The target was an SMI1/KNR4 family protein from Bacillales.

Target sequence: MYEKELKELIENNSVYKLKGASEITIREIEEKLNVSLPDSYKWILSEYGSVCFYGIDIDGIGLNNTLISVDKTIGWKEYSIPEGYVVVYEPGADWIYCLDTFKMYNGECPVVAWYPGNNYSDREADNLYEFIIDRLDLQKD

Starting minibinder sequence: GKTYDIEIEFKGKTYSLEAEYYEDEDGPHFRKISEEEFPDEVEDVIEPVFSFLAKQVRHEIERENQ

Folding the sequences together gives this model.
């Protein structure tokens, strides 16, 4: 779990944050998607709901307590999104960023780029914290 | 389009603005309709925030129409 690091990352680098959600709302997401979410993503949902950065967003719970990640994940089922994937960001490209929750290890799971057109996935990061770091290019000193 | 009151937090300060939601051929948008000017570095984040919120509002509209 990367709570202290995630808090610092989000507070220093995000441009907008929504409102955090209750444990009940987070359990509703897990129940509707029939998955267990990684600890880092649950923490982001509980503290911020969704987070906007320059160049990437992490979608979760939106305005009026809308379950954005649920709605987007269900919406992609007609394109055979793999079981256990949870949509966290749609960049407007040929791929969708998802959590691969069936690959859970020590409370975290990979982030993948899923290509609906041929149902192919690339691992983008070993966990959500590293994914955000990579996309913000913060590891380059 | 519908009008929203938006609060942006930037470096510990809150900036309030009024913006109008609309859609065109390029997708969902917000435009600022309040007249006050903000510091340049706050003005620079308005567009990313507008893009983010416009997608959220569009999502709600599409859900309501189901």
């Amino acid at each position: 779990m990367y709570e202290k690091e995630l808090k610092e990352l989000i507070e220093n680098n995000s441009v907008y944050k929504l409102k955090g959600a209750s444990e009940i709302t987070i359990r509703e997401i897990e129940e509707k998607l029939n998955v267990s979410l990684p600890d880092s993503y649950k923490w982001i949902l509980s503290e911020y709901g969704s987070v906007c950065f320059y160049g990437i967003d992490i979608d979760g719970i939106g305005l009026n307590n809308t379950l954005i990640s649920v709605d987007k994940t269900i919406g992609w089922k007609e394109y055979s999104i793999p079981e256990g994937y949870v949509v966290v960001y749609e960049p407007g490209a040929d791929w969708i960023y998802c959590l691969d929750t069936f690959k859970m290890y020590n409370g975290e799971c990979p982030v993948v780029a899923w290509y609906p057109g041929n149902n192919y996935s690339d691992r983008e990061a070993d966990n959500l914290y590293e994914f955000i770091i990579d996309r913000l290019d913060l590891q380059k000193d | 389009g519908k009008t929203y009151d938006i609060e942006i937090e930037f470096k510990g300060k809150t900036y309030s603005l009024e913006a109008e939601y609309y859609e065109d051929e390029d997708g969902p948008h917000f435009r600022k309709i309040s007249e006050e000017e903000f510091p340049d570095e706050v003005e620079d984040v308005i567009e990313p925030v507008f893009s983010f919120l416009a997608k959220q509002v569009r999502h709600e509209i599409e859900r309501e129409n189901q």

All structures and outcomes described here were computed, and none was confirmed by experiment.

## Mutant 1

With Pro48Ile and Val49Ser in the binder's helix, the modelled interface improved greatly. Pro48 had rested on target Tyr54, whereas Ile48 reached both Tyr54 and Val15. Ser49 kept valine's contact with target Tyr16 but gave up Val15, as did binder Val45. Removing proline may have steadied the helix, and serine may have eased crowding, although neither swap was tested alone. This mutant became the current lead.

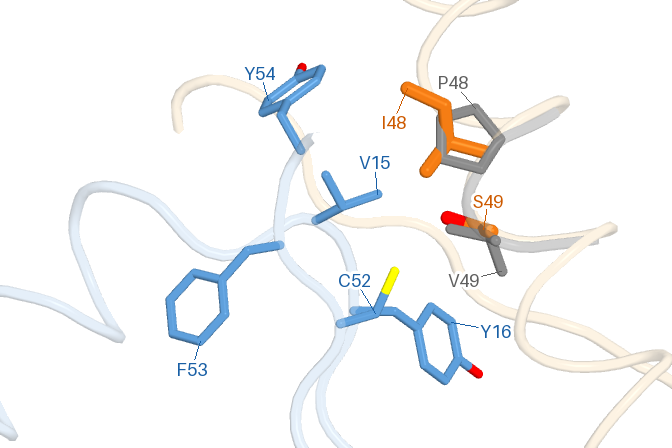
Pro48Ile and Val49Ser near target Val15, Tyr16 and Tyr54, with old side chains gray, new ones orange and target residues blue. These views use one predicted model apiece and draw its polar contacts as dashes; the text counts only contacts that most of the models share.

## Mutant 2

Gln56Ile and Arg63Lys, farther along the helix, came out ahead in the prediction. Ile56 retained glutamine's contacts with target Leu18 and Leu63 and added Ile68, plausibly a better match for these nonpolar residues. Lys63 preserved the salt bridge to target Asp71, while leaving Thr66 and the like charge of Lys32 on the target. Both swaps were carried forward.

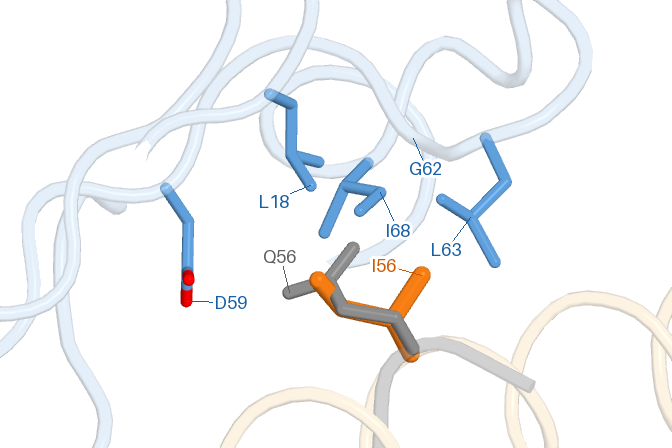
Gln56Ile beside target Leu18, Leu63 and Ile68.

## Mutant 3

Ile8Trp, in the binder's first strand, and Ile48Tyr together scored below the current lead. Trp8 lay against target Tyr16, as isoleucine had. Tyr48 kept target Val15 and Tyr54, added Cys52 and hydrogen-bonded to the Gly55 backbone. These added contacts did not explain the decline, and both isoleucines stayed.

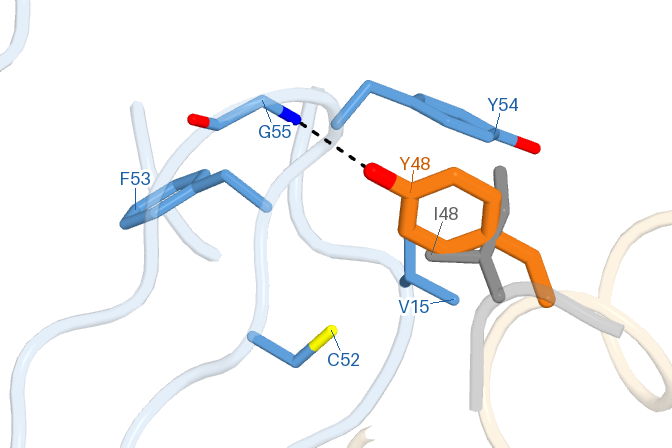
Ile48Tyr with target Val15, Cys52, Tyr54 and Gly55.

## Mutant 4

The calculation strongly disfavored Ser49Trp with Glu60Ile, and could not place the binder reliably. In the current lead, Ser49 touched target Tyr16, and Glu60 hydrogen-bonded to target Asn64 and the Leu63 backbone. Tryptophan may have been too large for serine's place, while isoleucine could not form those bonds.

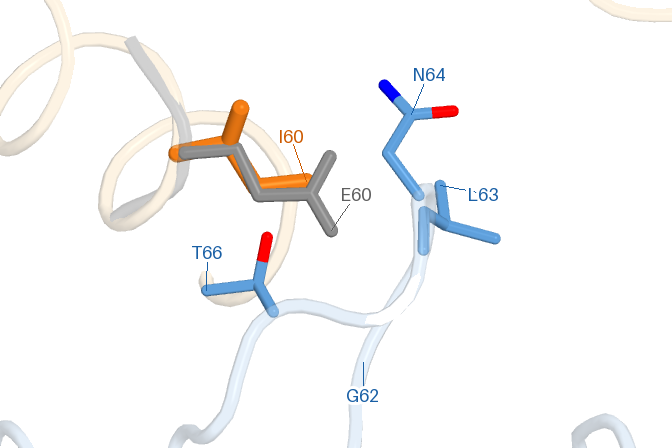
Glu60Ile near target Leu63, Asn64 and Thr66.

## Mutant 5

Ile48Tyr combined with Ser49His fell far behind in the prediction, leaving the binding mode uncertain. Rings replaced the side chains that had met target Val15, Tyr54 and Tyr16. Since Tyr48 had allowed a defined complex in mutant 3, suspicion fell mainly on crowding by His49.

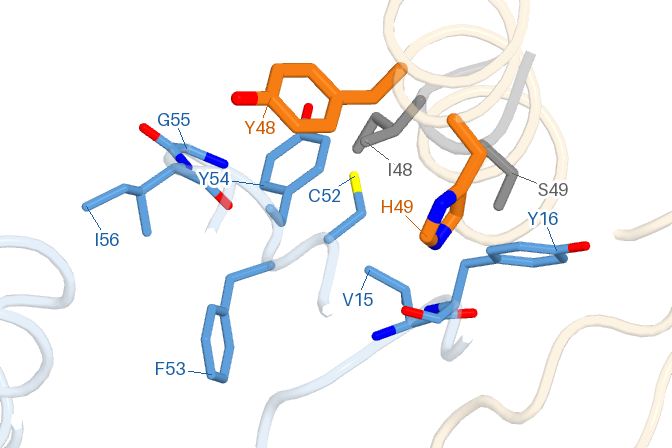
Ile48Tyr and Ser49His near target Val15, Tyr16 and Tyr54.

## Mutant 6

The modelled interface deteriorated with Val57Trp and Lys63Tyr. Trp57 leaned on target Leu63, which valine had only grazed, but Tyr63 had no lasting partner where lysine had paired with target Asp71. Losing the salt bridge probably outweighed both the extra packing and a new hydrogen bond from binder Glu60 to target Thr66.

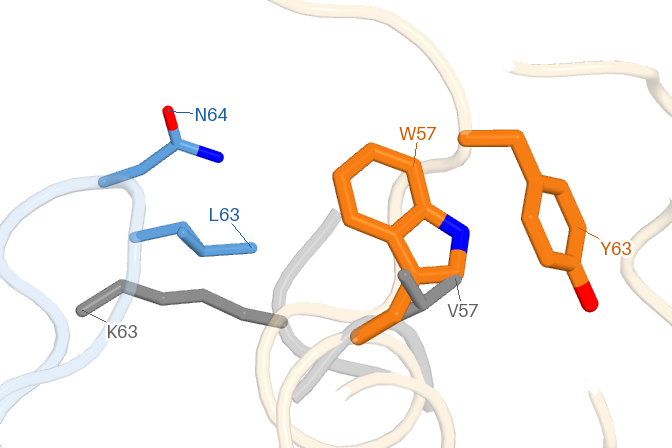
Lys63Tyr and Val57Trp near target Leu63 and Asn64, with the old binder laid onto the new pose.

## Mutant 7

Asp44Glu and Glu60Leu were expected to enhance affinity. Glu44 brushed target Tyr54, with which aspartate had made no regular contact. Leu60 traded glutamate's hydrogen bonds for packing against target Leu63 and Asn64. Binder His59 and Lys63 both settled against target Thr66, and His59 also met Ile68, a contact that binder Ile56 lost. Closer seating of this end of the helix may have outweighed the missing bonds. The pair was adopted into the current lead.

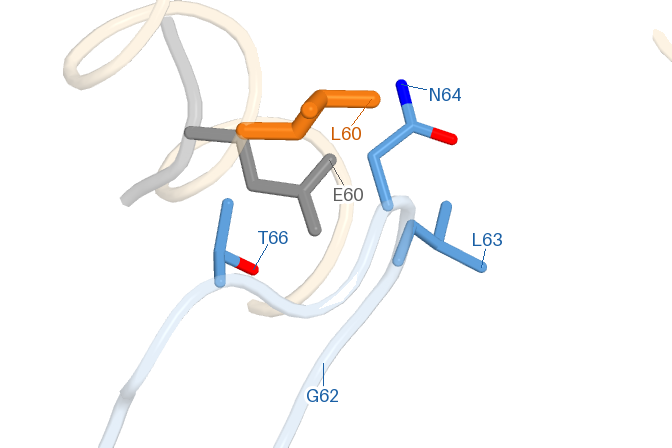
Glu60Leu beside target Leu63, Asn64 and Thr66.

## Mutant 8

Glu7Asp and Leu53Ala came out behind in the prediction. Strand position 7 only skimmed target Tyr16 with either acid, but Ala53 lost the contact that leucine had made with that ring. Although binder Ile6 now touched it, reduced nonpolar cover of the tyrosine from the helix was the likelier cause.

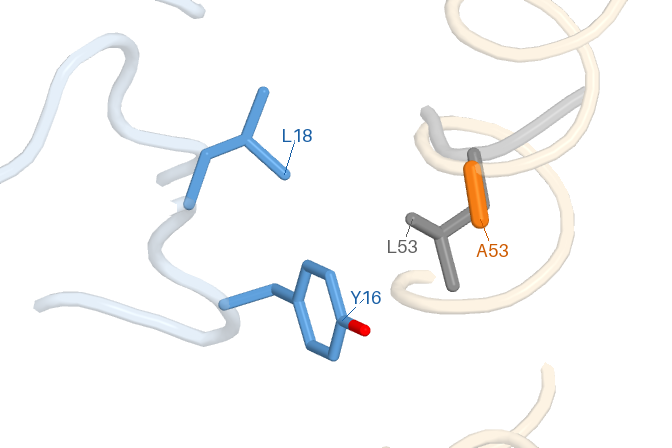
Leu53Ala near target Tyr16 and Leu18.

## Mutant 9

Phe52Glu with Leu53Val scored far below the current lead and gave no dependable complex. Phe52 had nestled among target Tyr16, Leu18, Ser50, Val51, Cys52 and Asp57. Glutamate would remove the ring from this largely nonpolar site and bring a negative charge toward Asp57, while the shorter Val53 might cover target Tyr16 less well.

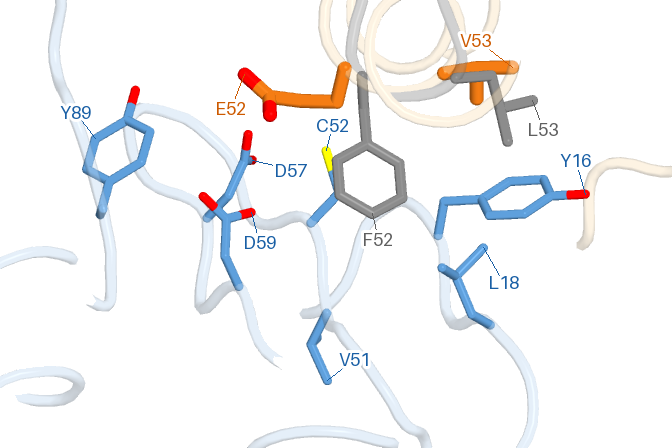
Phe52Glu and Leu53Val near target Tyr16, Leu18, Cys52 and Asp57, with the mutant laid onto the earlier design's pose.

## Mutant 10

Glu44Arg and Ser49Leu were expected to reduce affinity sharply. Arg44 lost glutamate's faint contact with target Tyr54, which binder Val45 now lay against. Leu49 still met target Tyr16, but binder Phe52 no longer did. The larger residue at 49 may therefore have disturbed the seating of its aromatic neighbor.

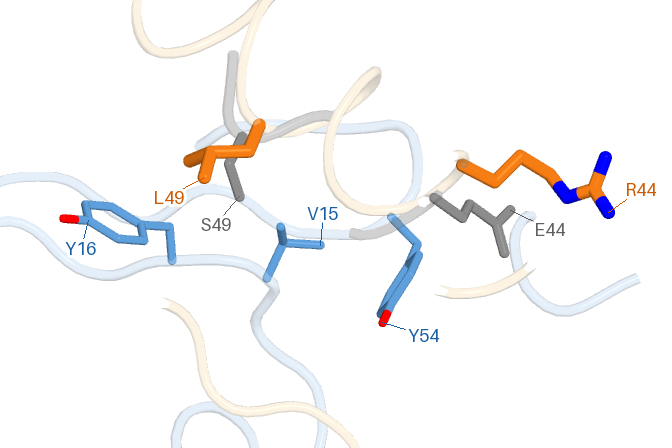
Ser49Leu and Glu44Arg with target Val15, Tyr16 and Tyr54.

## Mutant 11

Ile8Leu paired with Lys63Glu was disfavored by the calculation. Leu8 maintained the contact with target Tyr16, and Glu63 still touched target Thr66, but the salt bridge to Asp71 gave way to neighboring negative charges. Repulsion was the more plausible explanation, in line with the decline when tyrosine replaced this lysine.

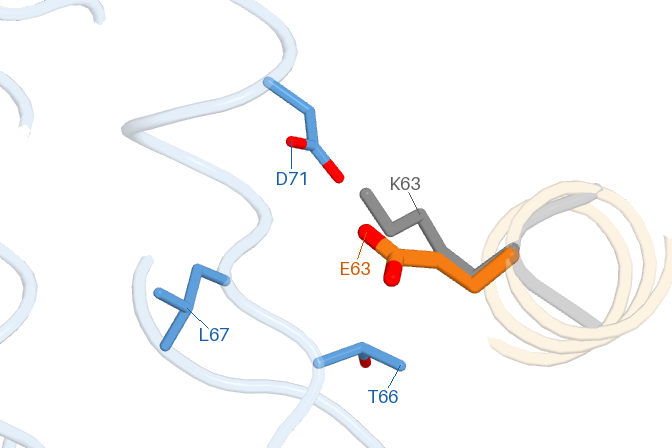
Lys63Glu beside target Thr66 and Asp71.

## Mutant 12

With Glu9Tyr and Phe52Gln, the modelled interface deteriorated severely, and the binder's position became unreliable. Glu9, on the strand, had been only marginally in contact with target Val15 and Lys17, so the loss of Phe52 probably mattered more. Glutamine carried no charge, suggesting that the site around target Tyr16 and Cys52 needed more than a neutral residue.

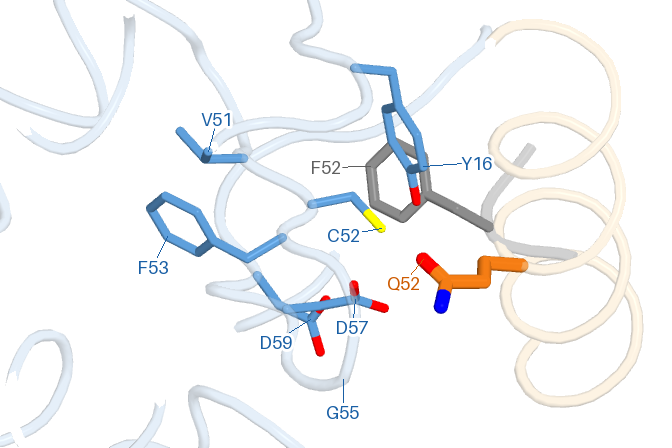
Phe52Gln near target Tyr16, Val51, Cys52 and Asp57.

## Mutant 13

Phe52Leu and Lys63Leu came out far behind in the prediction, with no trustworthy arrangement of the chains. Leu63 on the binder could not pair with target Asp71, but earlier losses of that bridge had been less damaging. This suggested that leucine at 52, although hydrophobic, could not fill the space of phenylalanine's broad, flat ring.

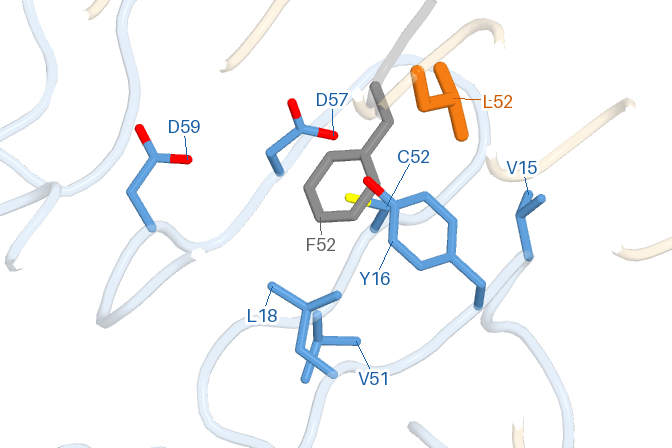
Phe52Leu near target Tyr16, Leu18, Val51 and Cys52.

## Mutant 14

Glu7Leu with Ser49Trp scored far below the current lead, and the model settled on no clear placement. Glu7 had lain at the fringe of target Tyr16, with Ser49 directly against it. Trp49 had now given this result with different partner swaps, strengthening the inference that there was little room at this position.

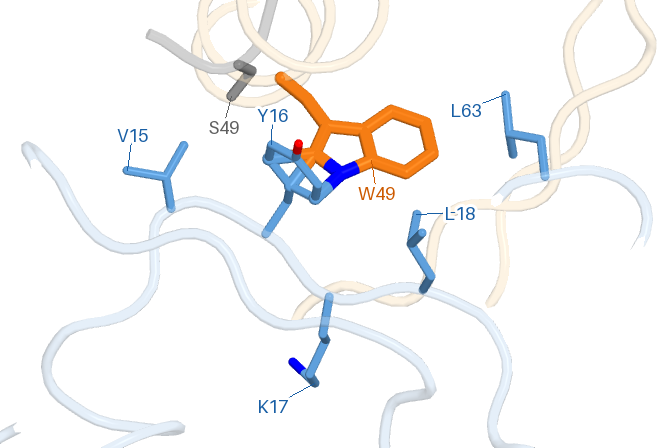
Ser49Trp near target Val15, Tyr16 and Leu18.

## Mutant 15

Phe10Leu and Ile56Val left the prediction essentially unchanged. Leu10, on the strand, lost a glancing contact with target Tyr54, and Val56 reached target Leu18 and Leu63 just as isoleucine had. A smaller β-branched residue thus appeared adequate at 56, but the current lead was retained.

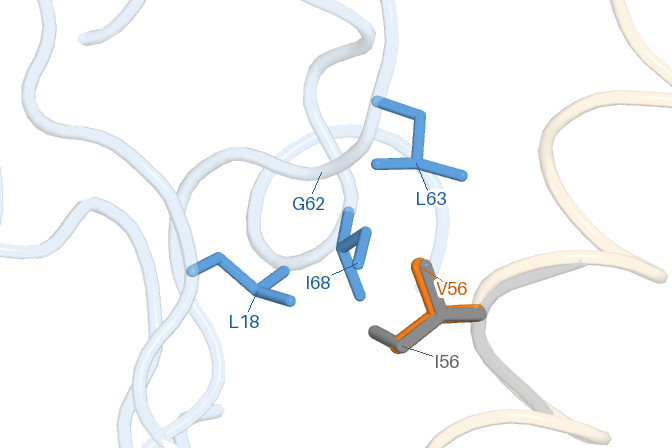
Ile56Val beside target Leu18 and Leu63.

## Mutant 16

The calculation disfavored Val45Tyr with Leu60Phe. Where valine had only skimmed target Val15 and Tyr54, Tyr45 lay against both and hydrogen-bonded to the Ser14 backbone. Phe60 met target Leu63 and Asn64, like leucine before it. The contacts offered no clear reason for the decline.

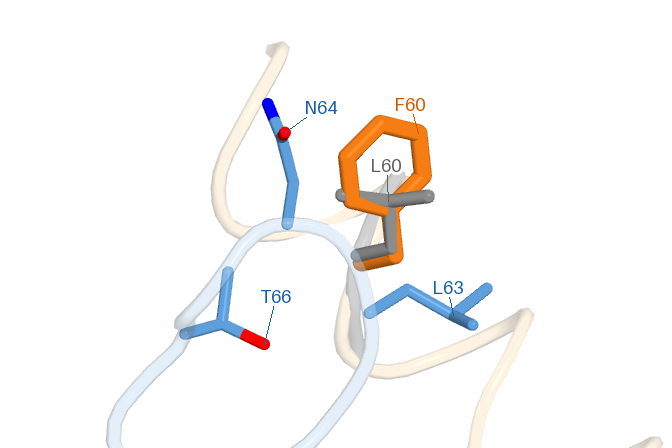
Leu60Phe with target Leu63, Asn64 and Thr66.

## Mutant 17

Ile48Gln and Leu60Glu were expected to reduce affinity. Gln48 kept target Val15 and Tyr54 but offered them a polar side chain. Glu60 hydrogen-bonded to target Asn64, Thr66 and the Leu63 backbone. However, binder His59 and Lys63 withdrew from target Thr66, and target Ile68 passed from His59 back to Ile56. This reversed the shifts of mutant 7, suggesting that leucine helped to seat this end of the helix.

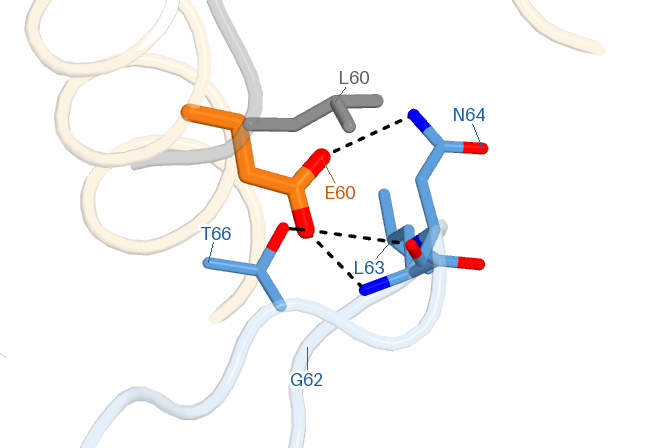
Leu60Glu beside target Leu63, Asn64 and Thr66.

## Mutant 18

Phe52Ala and Leu60Ile fell far behind in the prediction, and the complex was poorly defined. Alanine would leave the site between target Tyr16, Leu18 and Cys52 largely empty. Ile60 might also have fitted target Leu63 and Asn64 less well, but it appeared only alongside other suspect swaps, so its effect remained unknown.

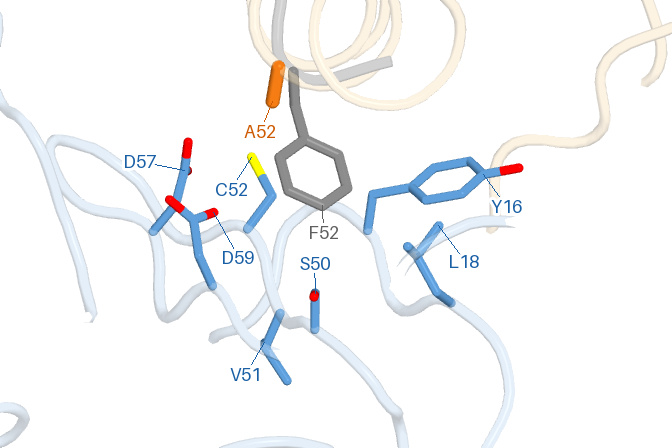
Phe52Ala near target Tyr16, Leu18 and Cys52, with the mutant laid onto the earlier design's pose.

## Mutant 19

Ile8His with Ile56Leu scored below the current lead. His8 still met target Tyr16, which binder Ile6 now also touched, and Leu56 retained target Leu18 and Leu63. Greater polarity at 8 or altered branching at 56 could have been responsible, but the contacts did not distinguish between them.

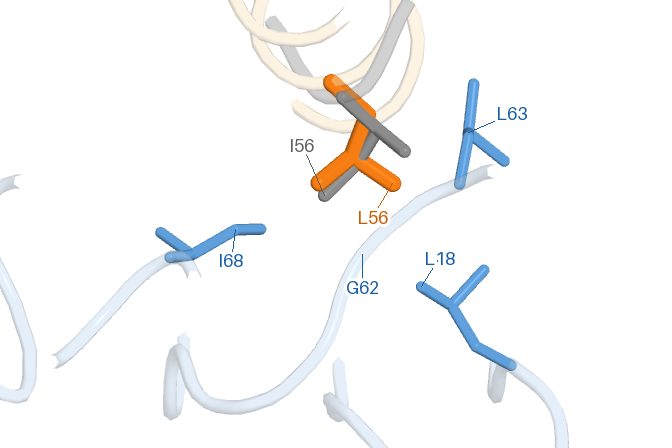
Ile56Leu near target Leu18, Leu63 and Ile68.

## What the predictions favored

The best design overall was mutant 7, carrying Asp44Glu, Pro48Ile, Val49Ser, Gln56Ile, Glu60Leu and Arg63Lys. It scored far above the starting design, and its interface was predicted with confidence.

Final sequence: GKTYDIEIEFKGKTYSLEAEYYEDEDGPHFRKISEEEFPDEVEEVIEISFSFLAKIVRHLIEKENQ

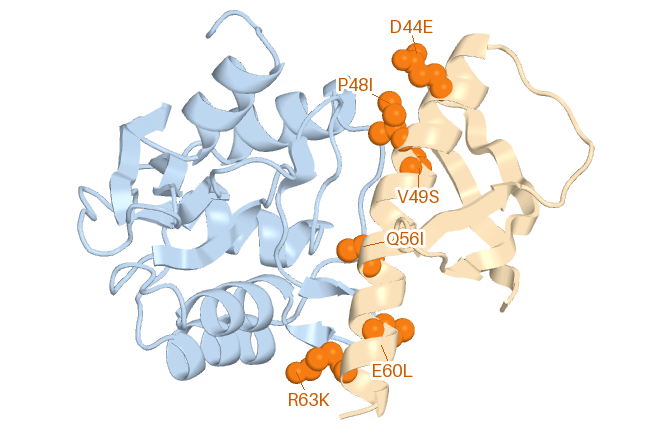
The whole final complex, with the target pale blue, the binder pale orange and side chains that differ from the start as orange spheres.

Because swaps were made in pairs, preferences at single positions remained inferences. The predictions favored a helix anchored by Phe52 among target Tyr16, Leu18, Ser50, Val51, Cys52 and Asp57, and every mutant lacking that ring lost its defined placement. Aliphatic binder residues were preferred around it: Ile48 against target Val15 and Tyr54, Ile8 and Leu53 against Tyr16, isoleucine or valine at 56 against Leu18 and Leu63, and Leu60 against Leu63 and Asn64. Position 49, beside target Tyr16, did best with a small serine. Toward the helix end, binder His59 touched target Thr66 and Ile68 and hydrogen-bonded to Asp71, which also formed a salt bridge with binder Lys63.

The calculations argued most strongly against replacing Phe52 or putting bulk at 49. They also disfavored mutants that shortened Leu53 or removed the positive charge at 63. Larger aromatic residues and extra hydrogen bonds elsewhere brought no predicted gain in the pairs tried, so this target appeared to want closely fitting nonpolar side chains around the phenylalanine, with a complementary charge facing its Asp71.